# Side-chain swaps in a minibinder against a GCN5-related acetyltransferase

The target was a GCN5-related N-acetyltransferase from the Terrabacteria group, possibly a single domain of the full protein. Its binding site combined aromatic side chains, an acidic patch and several basic residues. All structures and effects reported here came from comparing computer-predicted complexes, and none was measured.

Target sequence: MKIYYDHGKLKIRSMLEGDAQAIIEVFQSYGWNNKIETYLGYFRDQETDIRNVYIAEYDDKIAGYCTLLFDAQSGPWKKEGKPEISDLRVFDAYQQKGIGNILLDVIEKDVARFSDEITLAVGLHYGYGNAQRLYVKRGYVPDGSGVWYNSEVLEQYAECCNDDSLVLYMNKKLR

Starting binder, 80 residues: SRWQRKLPLVQEIGGQFLTELDATGLSEAEKERIRERKREIKWLARDEVTLETTEAEAQATAAEFLRRMAELFQDLRAAA

Co-folded model of the target and the binder:
Amino acid sequence: MKIYYDHGKLKIRSMLEGDAQAIIEVFQSYGWNNKIETYLGYFRDQETDIRNVYIAEYDDKIAGYCTLLFDAQSGPWKKEGKPEISDLRVFDAYQQKGIGNILLDVIEKDVARFSDEITLAVGLHYGYGNAQRLYVKRGYVPDGSGVWYNSEVLEQYAECCNDDSLVLYMNKKLR
Amino acid sequence: SRWQRKLPLVQEIGGQFLTELDATGLSEAEKERIRERKREIKWLARDEVTLETTEAEAQATAAEFLRRMAELFQDLRAAA
């Protein structure tokens, strides 16, 4: 287990095997039926150097998480060896405590050791509004390829569903 | 960077090992002990290689990882 941040009530650490079940239980308490296979997959990816997983604990309870893929698997940087932030989540009860910013501070510092840039995709629907603002304030900028839907550039005038597959890719220079 | 070109091989070997381990008839206690041995084989992108790492250093580090993984594969196949 690696400790990235430990100050006051907040700790940020690497993922443990038991966290997959614990994360699902938090989602269930909010009425969400997220699949445990997703979080078991994150743990397996951490074990095989595909992904780092950053767990935020507040007062010894899971407050959020974020993952980093070492090599983006979709979008304009697909398989070019550019790290990608994926699945930033701060649970509702823990919002407005700066946890998302501290998670990104930890991740950007960690990535800067081995990469001169970091990337992400952010959803466009209103549920991503706070994330969009957070990334812009931190210096992430769109890559210029426009909107993507289902892992492909969305052509002008094309129809799509305004769901989680509708994203904008952004990047930030770390050096 | 130069170390990133070795990353797919390291990831593939680690994944193959854990898949082969999961498929054995070993007890969960023995499987977890072997998983801990695999975790102790540091790779290297986050812990030991950086933007300053040379191609030769990255190659040597990847070779050491592969050597230690080969020992784990051998031990696994002997235990199963």

In the starting model, the binder's first helix lay against target Phe70 and Phe114 and also reached Arg44. Its second helix formed salt bridges with target Glu47, Asp49 and Lys2, and the following loop met Arg113 and its neighbors. Each step swapped binder residues in the current lead, initially the starting design, and was judged against that lead.

## Step 1: aspartate 47 to glutamate, leucine 51 to phenylalanine

This pair scored far below the starting design. Binder Asp47 had formed a salt bridge with target Lys2, while Leu51 had packed against target Phe114, Ser115 and Arg175 and shared a backbone hydrogen bond with Arg113. The variant could not be placed reliably. Both swaps enlarged a side chain, so either might have disturbed a close fit.

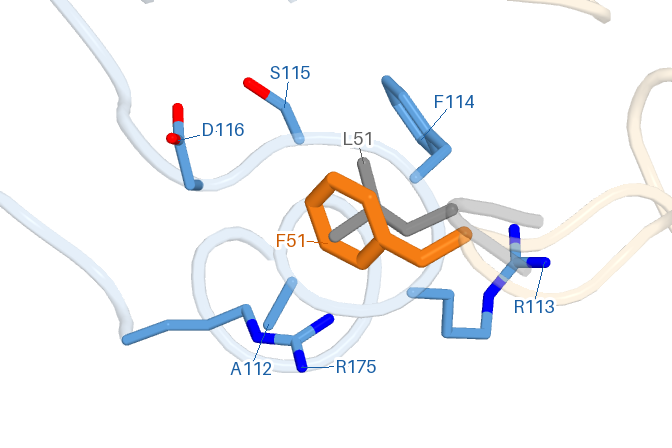
Binder leucine 51 to phenylalanine near target Arg113, Phe114 and Arg175, with the old side chain gray, the new one orange and target residues blue. In every panel, a dashed line is a polar contact in that particular model; a bond that most other predictions lack is treated as absent in the text.

## Step 2: threonine 19 to alanine, leucine 21 to alanine

The calculation strongly disfavored the two alanines and gave no dependable binding mode. Binder Thr19 had hydrogen-bonded to target Arg44 in a way a methyl side chain cannot. Leu21 had no stable target contact, but shortening it may have loosened the binder's own packing.

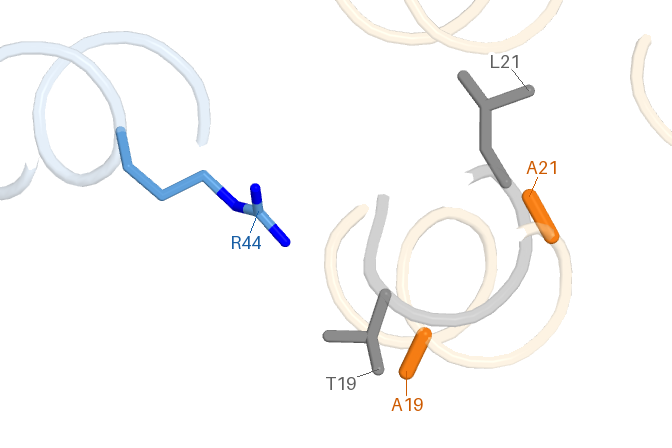
Threonine 19 to alanine and leucine 21 to alanine, overlaid on the earlier pose near target Arg44.

## Step 3: tryptophan 43 to glutamine

The variant ranked far lower, and its position on the target was uncertain. Binder Trp43, in the second helix, had made no consistent target contact, so no lost interaction explained the drop. Its large ring may have helped shape the binding face.

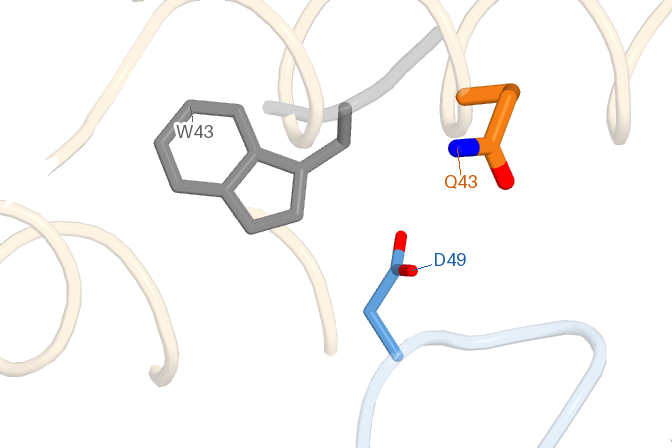
Tryptophan 43 to glutamine, overlaid on the earlier pose near target Asp49.

## Step 4: tryptophan 43 to glutamine, glutamate 55 to leucine

This combination also scored far below the lead, without a trustworthy pose. Binder Glu55, in the third helix, had not engaged the target steadily. Gln43 alone had produced a similar drop, and Leu55 did not offset it.

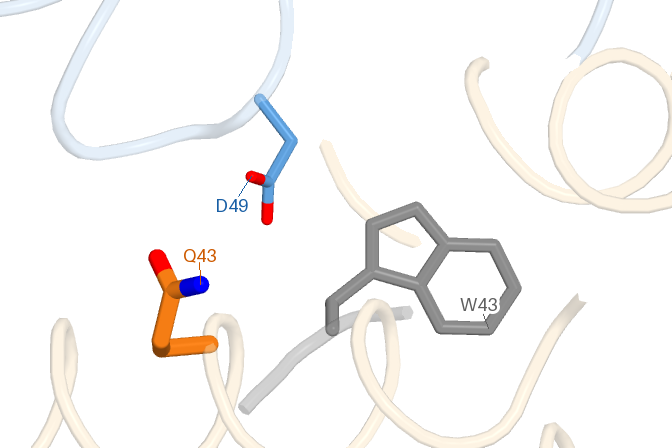
Tryptophan 43 to glutamine, superimposed on the earlier pose beside target Asp49.

## Step 5: leucine 18 to lysine, alanine 45 to methionine

The design was predicted to bind much more weakly. Binder Leu18 had rested against target Arg44, whereas Ala45 had no regular partner on the target. No reliable complex emerged. Lysine may have been repelled by the arginine, or methionine may have crowded the second helix.

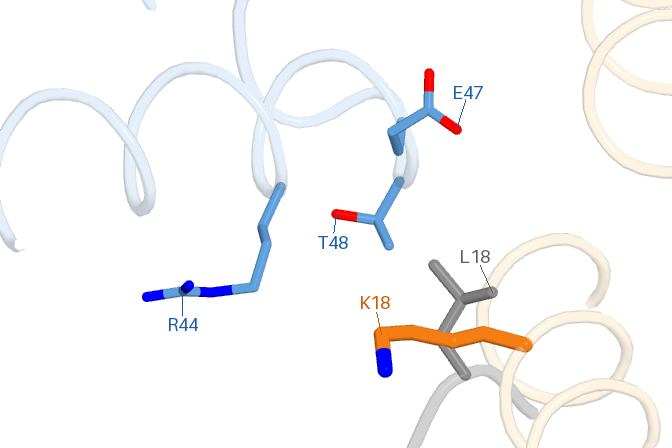
Leucine 18 to lysine near target Arg44, Glu47 and Thr48.

## Step 6: leucine 18 to isoleucine, glutamate 32 to isoleucine

These swaps ranked lower than the lead. Replacing binder Glu32 removed a like charge near target Glu17, yet the variant docked without confidence. Isoleucine branches close to the backbone and suits helices less well than either original residue, which may have outweighed any electrostatic relief.

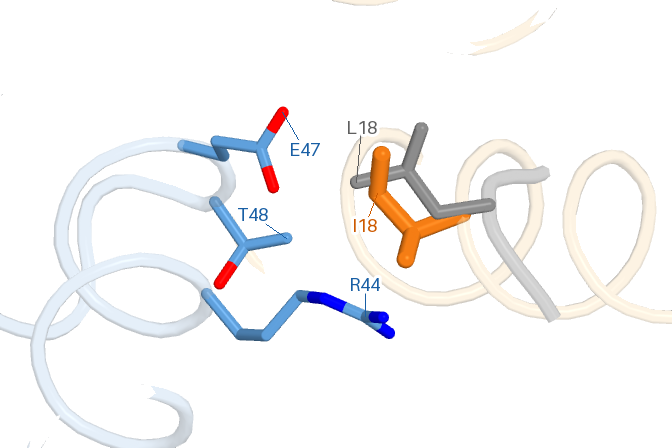
Leucine 18 to isoleucine beside target Arg44, Glu47 and Thr48.

## Step 7: tryptophan 3 to phenylalanine, tryptophan 43 to glutamine

The calculation placed this pair far below the lead. Binder Trp3 had packed on target Phe114, but the pose was too uncertain to show what phenylalanine did there. Because Gln43 had been strongly disfavored alone, the result said little about Phe3.

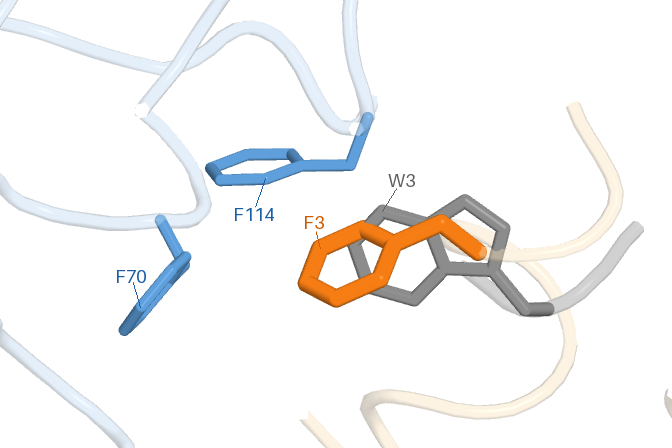
Tryptophan 3 to phenylalanine near target Phe70 and Phe114.

## Step 8: tryptophan 3 to phenylalanine, lysine 6 to leucine

This variant scored far above the starting design and became the current lead. Where binder Trp3 had touched target Phe114, Phe3 packed against both Phe114 and Phe70, suggesting that the smaller ring fitted this aromatic patch better. Position 6 made no steady target contact as lysine or leucine, but its contribution could not be separated from that of Phe3.

The wider interface shifted too. Binder Lys38 gained a salt bridge to target Asp49, while binder Asp47 and Val49 gained a salt bridge and a backbone hydrogen bond, respectively, to target Arg113. Binder Leu18 and Asp22 let go of target Arg44, and Gln11 no longer packed on target Ile50.

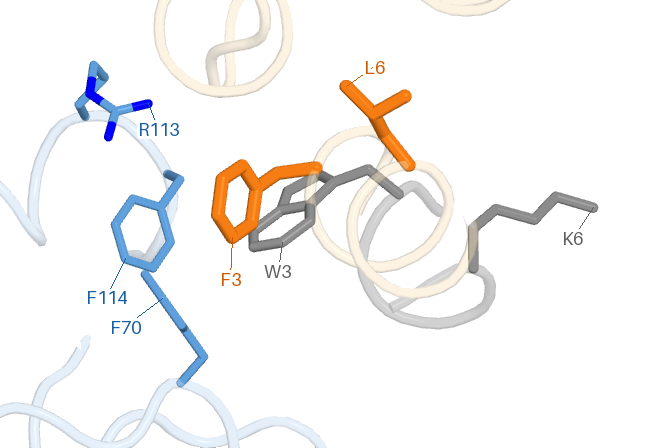
Tryptophan 3 to phenylalanine and lysine 6 to leucine, with target Phe70, Arg113 and Phe114.

## Step 9: leucine 44 to threonine

Predicted to bind much more tightly, this design took over as the lead, retaining Phe3 and Leu6. Neither side chain at position 44, in the second helix, touched the target consistently. However, binder Arg39 now packed on target Glu47 and Lys42 hydrogen-bonded to that residue's backbone, while binder Arg46 and Val49 lost backbone hydrogen bonds to target Arg113. The smaller threonine may have let the helix settle toward the acidic patch.

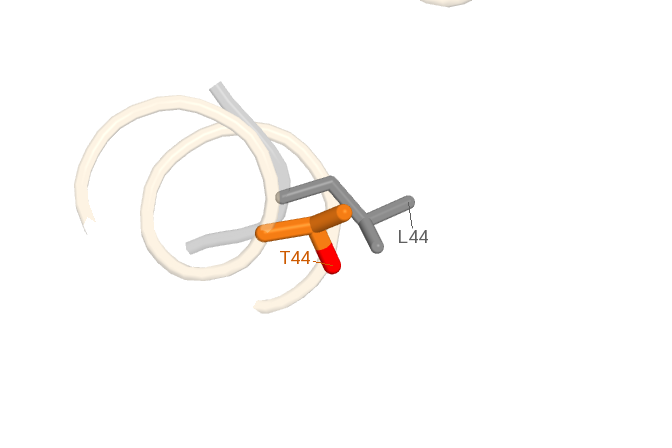
Leucine 44 to threonine, with no target residue close enough to draw.

## Step 10: leucine 51 to aspartate

Aspartate was strongly disfavored by the calculation. It kept the backbone hydrogen bond to target Arg113, still touched Phe114 and Arg175, and added a salt bridge to the latter. Leucine's packing on target Ser115 and Asp116 disappeared, however, as did binder Gln4's packing on target Gly81 and the hydrogen bonds from binder Glu36 and Lys42 to target Met1 and Glu47. Nonpolar fit seemed to matter more here than charge pairing.

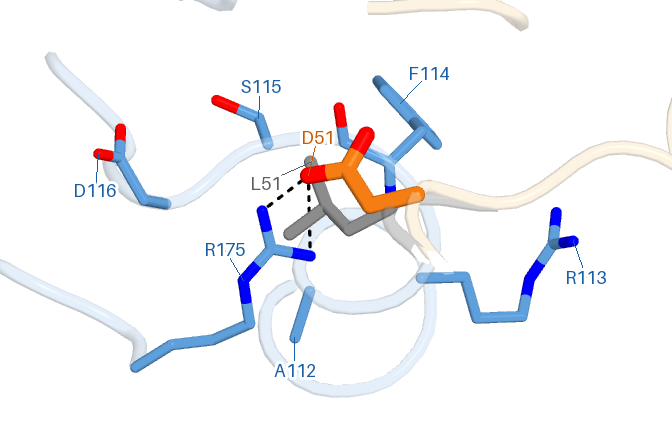
Leucine 51 to aspartate among target Arg113, Phe114, Ser115, Asp116 and Arg175.

## Step 11: glutamine 4 to arginine

This swap ranked about level with the lead and was not retained. Binder Arg4 still packed on target Gly81 but lacked glutamine's hydrogen bond to its backbone, suggesting that this bond was dispensable.

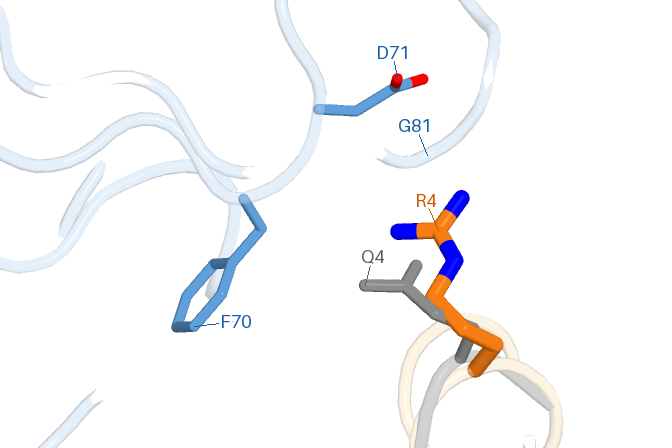
Glutamine 4 to arginine near target Phe70, Asp71 and Gly81.

## Step 12: phenylalanine 3 to leucine

Leucine scored below phenylalanine. It still reached target Phe70 and Phe114, but binder Thr50 lost its packing on target Arg113, Arg39 its packing on target Glu47, and Lys42 its hydrogen bond to Glu47. A flat ring may have seated the binder better than a branched aliphatic group.

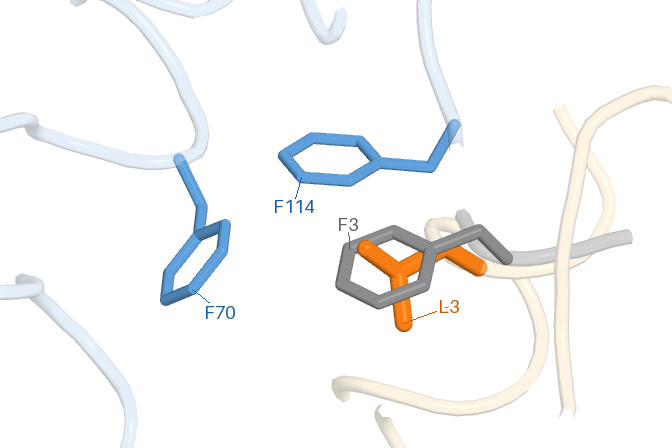
Phenylalanine 3 to leucine against target Phe70 and Phe114.

## Step 13: aspartate 47 to serine, threonine 50 to valine

Predicted binding was much weaker, and no dependable pose remained. Binder Asp47 had bridged target Lys2 and Arg113, and Thr50 had lain against Arg113. Losing the negative charge between basic residues was a plausible cause, although valine was not tested separately.

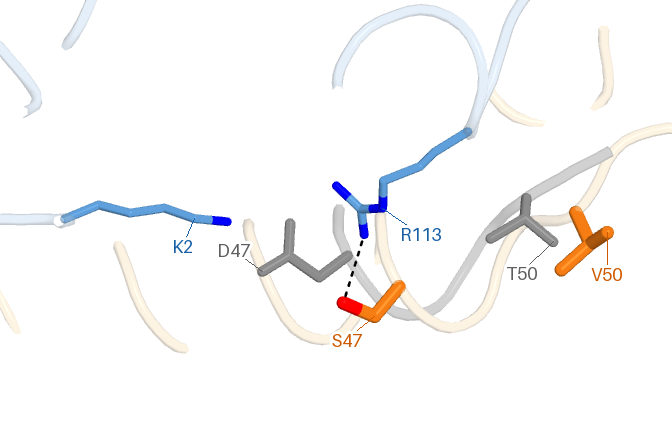
Aspartate 47 to serine and threonine 50 to valine, with target Lys2 and Arg113.

## Step 14: glutamate 52 to tyrosine

The tyrosine variant ranked far lower. This loop position only grazed target Arg175 with either side chain, so local contacts did not explain so large a drop. Farther away, binder Arg39 stopped packing on target Glu47, and Lys42 lost its hydrogen bond there.

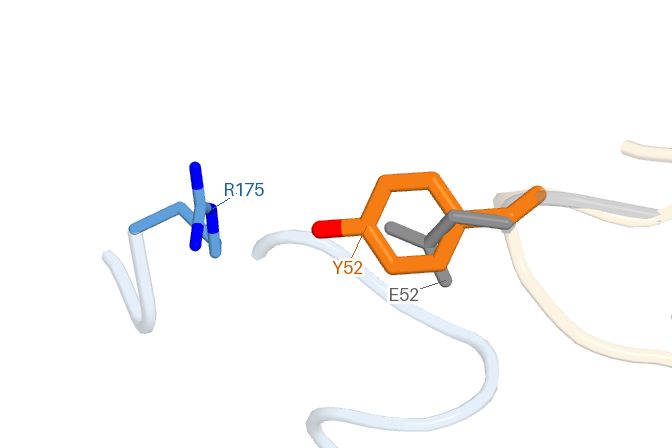
Glutamate 52 to tyrosine near target Arg175.

## Step 15: arginine 2 to tyrosine, isoleucine 34 to phenylalanine

The calculation disfavored this pair. Neither binder position held a target contact before or after, but the same Arg39 packing and Lys42 hydrogen bond at target Glu47 were lost. Any effect was presumably indirect.

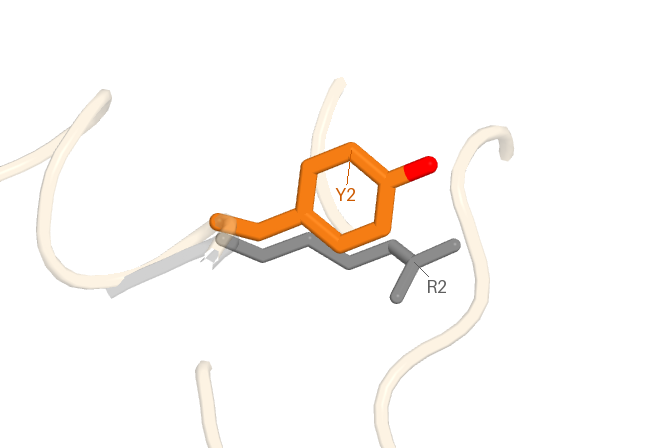
Arginine 2 to tyrosine, with no target residue near enough to draw.

## Final design

The best design came from step 9 and carried Phe3, Leu6 and Thr44. It ranked far above the start and had a confidently predicted interface.

Final sequence: SRFQRLLPLVQEIGGQFLTELDATGLSEAEKERIRERKREIKWTARDEVTLETTEAEAQATAAEFLRRMAELFQDLRAAA

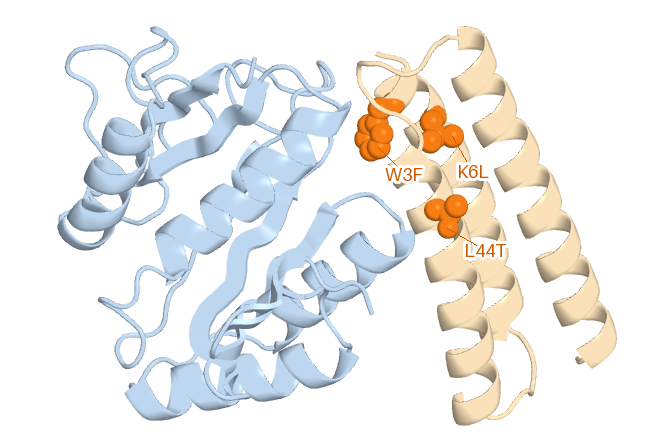
The final complex, with the target pale blue, the binder pale orange and side chains that differ from the start as orange spheres.

## What the predictions favor at this site

The predictions favored nonpolar anchors around a charged center. Binder position 3 suited a compact aromatic ring against target Phe70 and Phe114, with Leu7 also on Phe70. Position 51 suited leucine, packed between target Phe114 and Arg175.

In the best model, basic binder residues 38, 39, 42 and 46 engaged target Glu47 and Asp49, and binder Asp47 paired with target Lys2 and Arg113, although these charges were not tested singly. Binder Trp43 lay on target Met1, Lys2 and Ser14, and threonine was preferred over leucine next to it at position 44. Position 4 tolerated glutamine or arginine.

The calculations argued against leucine at binder position 3, glutamine at 43, aspartate at 51 and tyrosine at 52. They also cautioned against changes that loosen the hold of binder Arg39 and Lys42 on target Glu47, which repeatedly accompanied lower rankings.